Engineer: The target is a DUF1795 domain-containing protein from Oscillospiraceae: MIGGNYMLQFAGGRFSAHGVSFTMPDGFYLHDEMFHPFALCCLSPNQRVYITVEIAPDGREVLSGLQALFEENPSLHPASVVRPITVNATRGYDVLYDCNNISYYQARLRFAGGQIVTCIAQCEQQSGMDLRENTAVQALLHTIRAE

The starting binder is a nanobody, numbered sequentially along its chain: QVQLQESGGGLVMTGGSLRLSCAVSGRTSSPKLMAWFRQAPGKEREFVSGMWWDDGSTYSADSVKDRFTISRDKTKNTVYLQMNSLKPEDTAVYYCAASVIDNRALLKYDRFYDYWGQGTQVTVSS

Here is the predicted structure of the unmutated complex.
């Protein structure tokens, strides 16, 4: 009833909801405080990279949702254009942006069943890390699939 | 740009109640996460209570969950913290925080909130 992760299922090394699944990157561990259904946060062993994943059963247009984010929130500073991506034949969009000394990478994927998966990676801006090219972020992205 | 202004702090006796308010203003349509944090002298800032704005669900730290309630008034764009059965250990500066990024798993993690108020002092005396 109350308590962390009752809506995300964990089986066979995979987290799942709404007919979509993914795995945590090697070496990452769960943030102890997972408080919203259908979402989790994991972090790197040195605690410099946080990755959150949400699986929503439906959602509005992926591109317009990302573009609206910056129009509605001037504190978010785009560090890339919003561009198309394909992950395991699933289409979506991604973007890099900054806010309050934190660097973010966000990818949104739309599955044929209407599910929207949102993956957000973040780290301190001063690290100089390219989150889009981060090996763990890419590894997680490529585990996201329909069941 | 989002601006947050806390009010409602003050001096109260043990067992008393206070209601904190956080007025949200600025150009954003609404934040996605709202939370109260507190910091006592010589201690690290800690999570008190938070809300996922879109669905209105809430979560509070174990130390306050039976005594404090976070709520909102969408028409006034204001978040509240009702604090009951106050104890001396609740003495702290209370901060309202907001994030415009829907990073739902990070409700309790202060380092990733985008906007912060100036804080309001709550003092609970014996």
């Amino acid at each position: 009833m109350i308590g962390g992760n009752y809506m995300l299922q964990f089986a066979g090394g995979r987290f799942s909801a709404h007919g979509v699944s993914f795995t945590m990157p090697d070496g990452f561990y769960l943030h102890d405080e997972m408080f919203h259904p259908f979402a989790l946060c994991c972090l790197s062993p040195n605690q410099r990279v946080y990755i959150t994943v949400e699986i929503a059963p439906d959602g509005r247009e992926v591109l317009s949702g990302l573009q609206a984010l910056f129009e509605e929130n001037p504190s978010l500073h785009p560090a890339s254009v919003v561009r198309p991506i394909t992950v395991n034949a699933t289409r979506g969009y991604d973007v890099l942006y900054d806010c309050n000394n934190i660097s973010y990478y966000q990818a949104r994927l739309r599955f044929a069943g209407g599910q929207i998966v949102t993956c957000i990676a973040q780290c301190e801006q001063q690290s100089g890390m390219d989150l889009r090219e981060n090996t763990a972020v890419q590894a997680l992205l490529h585990t996201i699939r329909a069941e | 740009q989002v601006q947050l202004q806390e009010s409602g702090g003050g001096l109260v006796m043990t067992g008393g109640s206070l209601r904190l308010s956080c007025a949200v203003s600025g150009r954003t349509s609404s934040p996605k996460l709202m939370a109260w944090f507190r910091q006592a002298p010589g201690k690290e800032r800690e999570f008190v209570s938070g809300m996922w704005w879109d669905d209105g669900s809430t979560y509070s730290a174990d130390s306050v969950k039976d005594r404090f309630t976070i709520s909102r008034d969408k028409t006034k764009n204001t978040v509240y913290l009702q604090m009951n059965s106050l104890k001396p250990e609740d003495t702290a500066v209370y901060y309202c925080a907001a994030s415009v990024i829907d990073n739902r798993a990070l409700l309790k993690y202060d380092r990733f909130y985008d906007y912060w108020g100036q804080g309001t002092q709550v003092t609970v005396s014996s």

What does the site look like?

Analyst: It is a patch of target strands carrying Cys41, Tyr50, Thr52, Glu54 and Ile120, bordered by loops that include Phe35, His36, Ser75 and Leu76. The nanobody's CDR3 covers the strands, CDR2 meets Phe35 and His36, and CDR1 reaches Glu72 and Asn73. All structures here are modeled, so every effect on binding is a prediction rather than a measurement.

Engineer: What does A105L do in CDR3?

Analyst: It is predicted to bind far worse. The binder's Ala105 rests against target Leu40 and Cys41, while the leucine design cannot be placed reliably. Its contacts are therefore unknown, but a space suited to a methyl group may be too tight for leucine. Alanine stays.

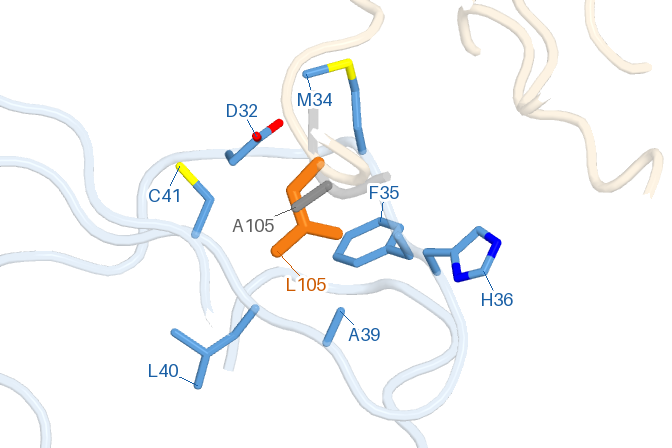
A105L near target Ala39, Leu40 and Cys41, with the old side chain in gray, the new one in orange and target residues in blue. Throughout, dashed lines are the polar contacts of just the one model drawn; some don't hold up in repeat predictions, and the text doesn't count them.

Engineer: And L106I, next door?

Analyst: Predicted binding is improved, making this the best design so far. The binder's Leu106 touches target Cys41 and Thr52. Isoleucine keeps only Cys41, and binder Ala105 picks up Thr52. Moving the side chain's branch toward the backbone may let the loop settle more comfortably on the strands.

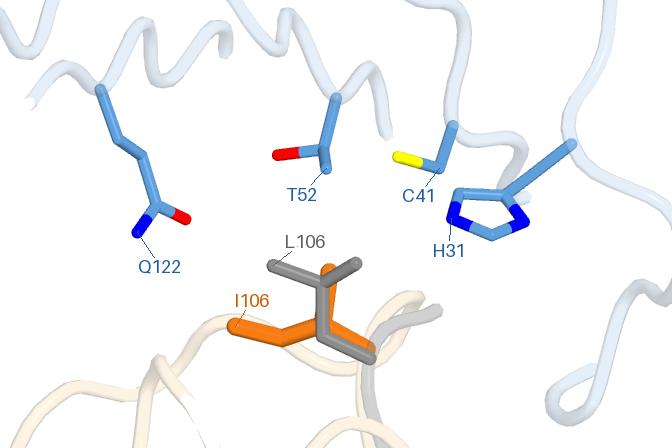
L106I beside target Cys41 and Thr52.

Engineer: With Ile106 in place, what about W52Y in CDR2?

Analyst: The calculation disfavors it. The binder's Trp52 now lies against both Phe35 and His36 of the target, whereas tyrosine reaches only His36. The broader indole probably spans the pair better than a single ring, so tryptophan is kept.

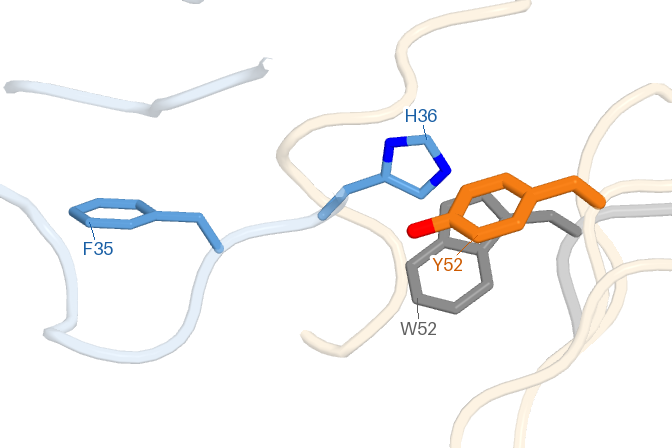
W52Y with target Phe35 and His36.

Engineer: How does Y109G fare in CDR3?

Analyst: It is predicted to boost binding and is carried forward with Ile106. Before the mutation, binder Tyr109 hydrogen-bonds to target His31 and leans on His31 and Phe35. Glycine makes no lasting contact, so the contacts don't explain the gain. Less bulk or more backbone freedom might relieve strain in the loop.

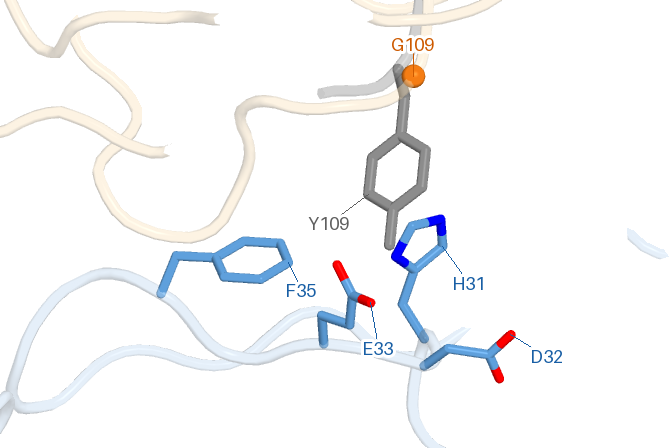
Y109G near target His31, Glu33 and Phe35.

Engineer: Suppose I106L restores the leucine, now alongside Gly109.

Analyst: That design is predicted to bind much worse, so Ile106 remains. Leucine keeps target Cys41 and regains Thr52, and binder Lys108 gains target Met34. However, binder Tyr59 and Lys108 both lose target Phe35, which suggests that the shape at 106 influences how other residues sit. Isoleucine is preferred to leucine with either tyrosine or glycine at 109.

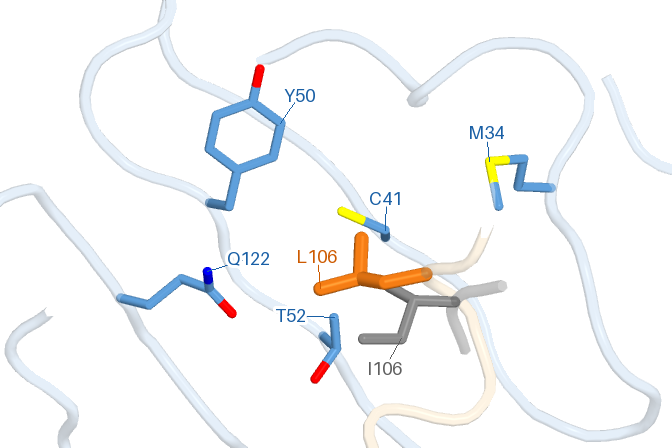
I106L among target Met34, Cys41 and Thr52.

Engineer: What happens with R111G, further along CDR3?

Analyst: Predicted binding is sharply reduced. In the best design so far, Arg111 lies against target Tyr50 and hydrogen-bonds to it, while glycine has no stable contact with the target. Arginine offers both a long surface for the ring and hydrogen-bond donors, and losing them likely accounts for the drop.

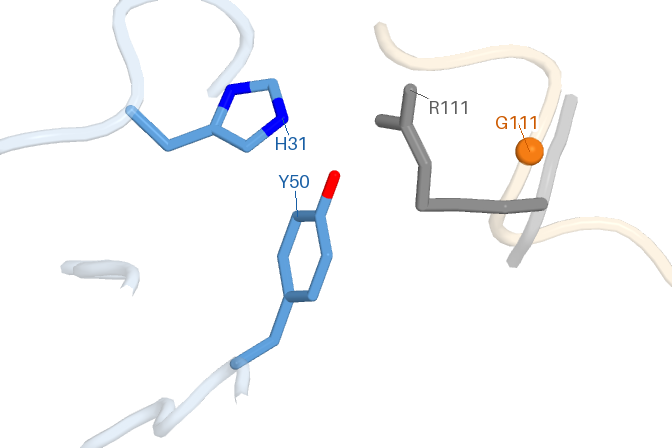
R111G beside target His31 and Tyr50.

Engineer: Back in CDR2, what does W52K do?

Analyst: It is strongly disfavored by the calculation. The binder's Trp52 covers target Phe35 and His36, and with lysine no dependable arrangement of the complex emerges. A flexible, charged chain is presumably a poor substitute for a flat surface against those rings. Since tyrosine costs less, both aromatic character and breadth seem to matter.

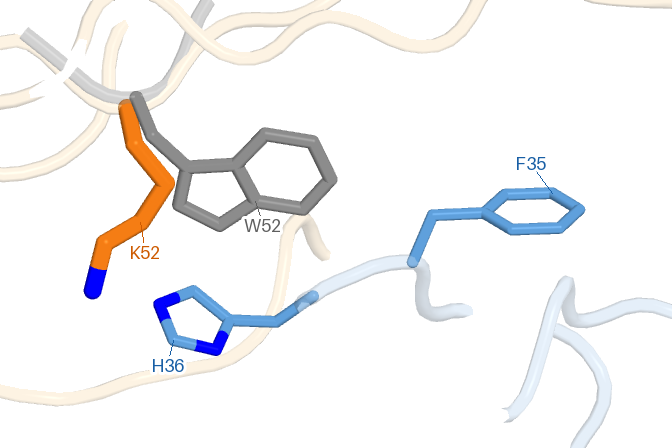
W52K with target Phe35 and His36.

Engineer: And R111K in CDR3?

Analyst: It is predicted to bind worse. Lysine still touches target Tyr50, and binder Phe112 gains target His31, but the hydrogen bond to Tyr50 is gone. The penalty is smaller than with glycine, suggesting that packing and hydrogen bonding both contribute. Arg111 stays.

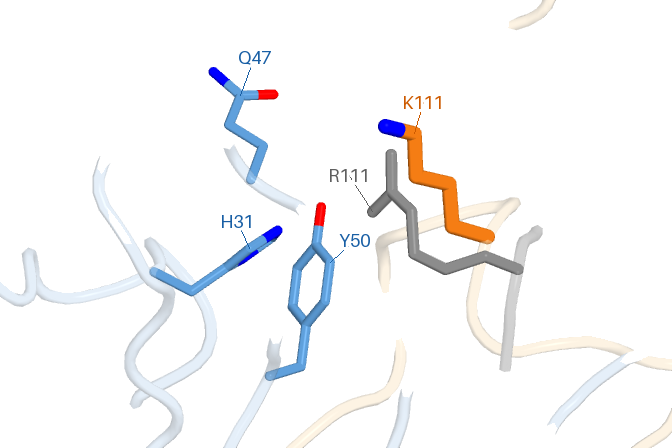
R111K near target His31, Gln47 and Tyr50.

Engineer: What about Y115I, at the end of CDR3?

Analyst: That mutation is predicted to diminish binding. The binder's Tyr115 hydrogen-bonds to target Ser75, while isoleucine, shorter and nonpolar, finds no consistent partner. Elsewhere, binder Trp52 gains target Met34, binder Arg111 hydrogen-bonds to target His31, and binder Lys108 loses target Phe35. The new contacts apparently don't make up for the losses.

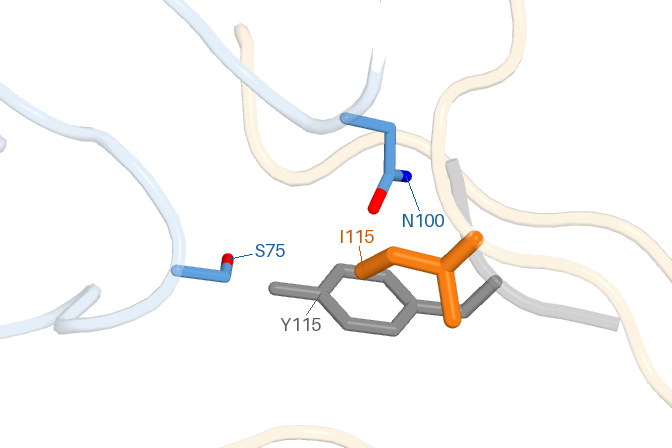
Y115I beside target Ser75 and Asn100.

Engineer: How does N103S, in the middle of CDR3, come out?

Analyst: Predicted binding is greatly reduced. The binder's Asn103 hydrogen-bonds to target Thr52 and fits against both Thr52 and Ile120. Serine only grazes them. It is polar too, but probably too short to reach the strands and fill the space that the amide occupies.

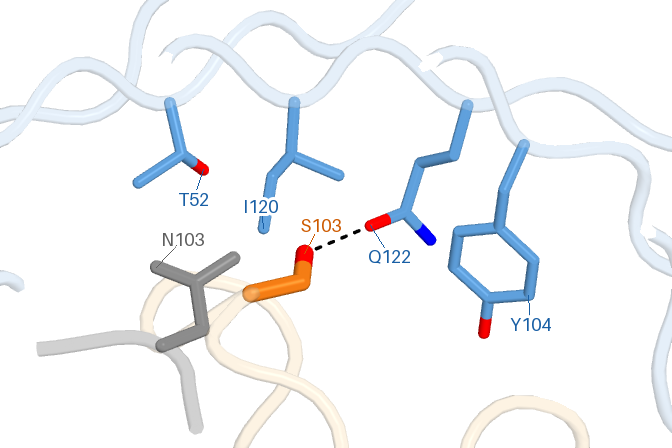
N103S near target Thr52, Ile120 and Gln122.

Engineer: And Y59T in CDR2?

Analyst: The calculation disfavors this design. The binder's Tyr59 rests on target Phe35, which threonine hardly reaches. A small branched side chain seems unable to replace the contact between two aromatic residues, so tyrosine is retained.

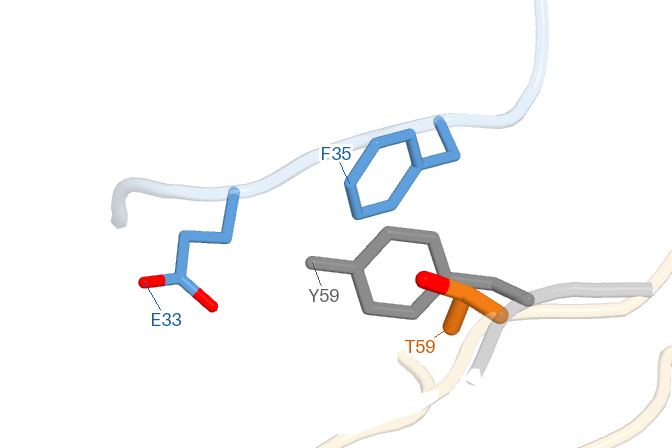
Y59T near target Glu33 and Phe35.

Engineer: What does the CDR3 pair K108V/Y115N do?

Analyst: It is predicted to bind worse, and neither mutation is kept. The binder's Lys108 touches target Glu33 and Phe35; valine touches Glu33 and Met34, and removes a positive charge beside the glutamate. Asparagine at 115 loses tyrosine's hydrogen bond to target Ser75. That echoes Y115I, but the cost can't be assigned to either mutation alone.

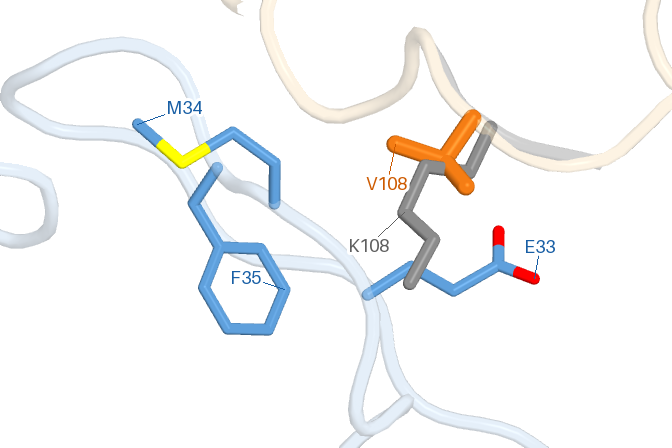
K108V beside target Glu33, Met34 and Phe35.

Engineer: How about S29G/I101L, spanning CDR1 and CDR3?

Analyst: Together they are predicted to diminish binding severely. The binder's Ser29 only brushes target Glu72, while binder Ile101 nestles among target Leu76, Tyr97 and Tyr104. The mutated complex is too uncertain to read contacts from. Leucine may fit that hydrophobic cluster poorly, or glycine may loosen CDR1; this design doesn't separate the two.

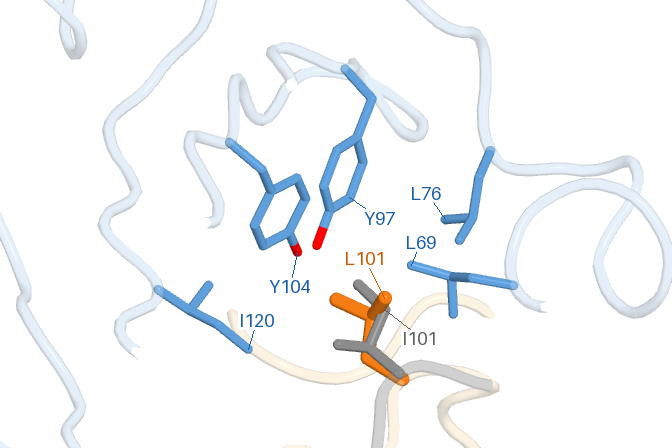
I101L among target Leu76, Tyr97 and Tyr104.

Engineer: What is the effect of R104Y in CDR3?

Analyst: The calculation heavily disfavors it. The binder's Arg104 lies along target His36 and Glu54 and hydrogen-bonds to His36. Tyrosine touches both but lacks that bond and offers no positive charge to the glutamate, which plausibly explains the loss. Binder Ser29 gains a hydrogen bond to target Glu72, and binder Asp102 a salt bridge to target Arg108, evidently without compensating. Arginine stays.

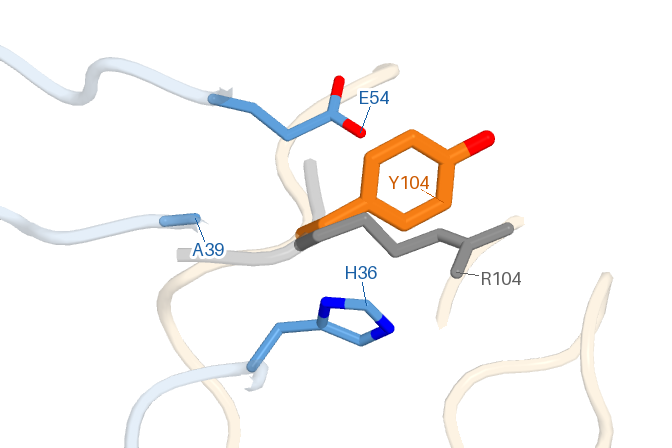
R104Y near target His36, Ala39 and Glu54.

Engineer: And S57M/I106V, across CDR2 and CDR3?

Analyst: This design is predicted to bind better, and both mutations are kept. The binder's Ser57 scarcely reaches target His36, whereas methionine lies against His36 and Pro37. Valine at 106 holds the contact with target Cys41 and, like isoleucine, branches next to the backbone. Added nonpolar contact at 57 and a trimmer fit at 106 could each help, but neither is assessed alone.

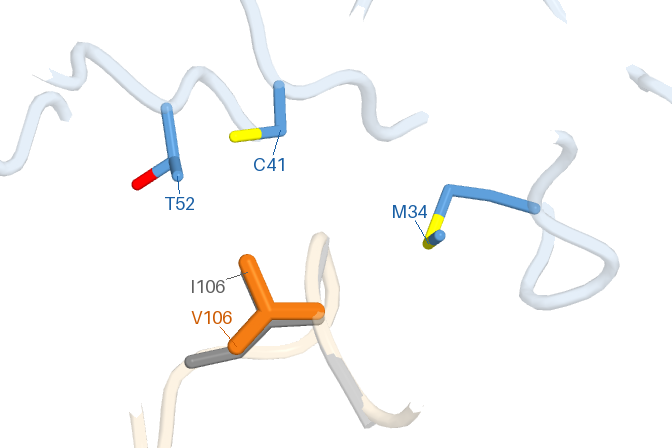
I106V among target Met34, Cys41 and Thr52.

Engineer: Which design is best overall?

Analyst: That one, which differs from the start by S57M/L106V/Y109G. It is predicted to bind far better than the starting nanobody, with moderate confidence in the modeled interface. Its sequence is: QVQLQESGGGLVMTGGSLRLSCAVSGRTSSPKLMAWFRQAPGKEREFVSGMWWDDGMTYSADSVKDRFTISRDKTKNTVYLQMNSLKPEDTAVYYCAASVIDNRAVLKGDRFYDYWGQGTQVTVSS

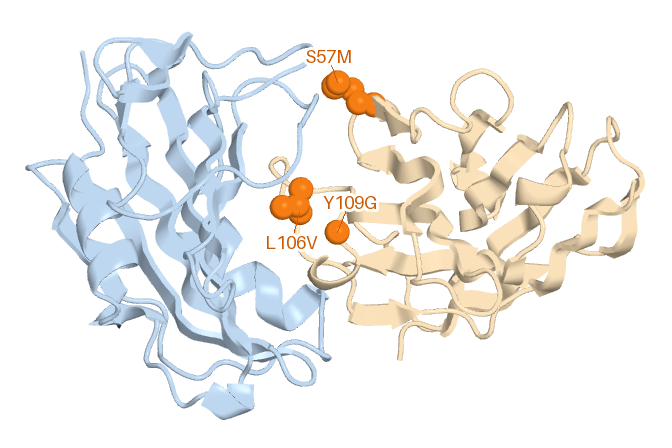
The whole final complex, with the target in pale blue, the binder in pale orange and the side chains that differ from the start as orange spheres.

Engineer: So what does this target want from a binder?

Analyst: The predictions favor a CDR3 that fits closely on the strands: an amide at 103 for target Thr52 and Ile120, a small alanine at 105, and a beta-branched residue at 106 against target Cys41. Around these, they favor arginine at 104 by target His36 and Glu54, arginine at 111 on target Tyr50, tyrosine at 115 for target Ser75, and glycine over tyrosine at 109. The best design also keeps Ile101 among target Leu76, Tyr97 and Tyr104.

In CDR2, they favor the large aromatics Trp52 and Tyr59 on the target loop bearing Phe35 and His36, with binder Met57 favored as part of a pair with Val106. They argue against bulk at 105, leucine at 106, trimming the CDR2 aromatics, and giving up the hydrogen bonds at 103, 104, 111 or 115, even through a swap as conservative as arginine to lysine.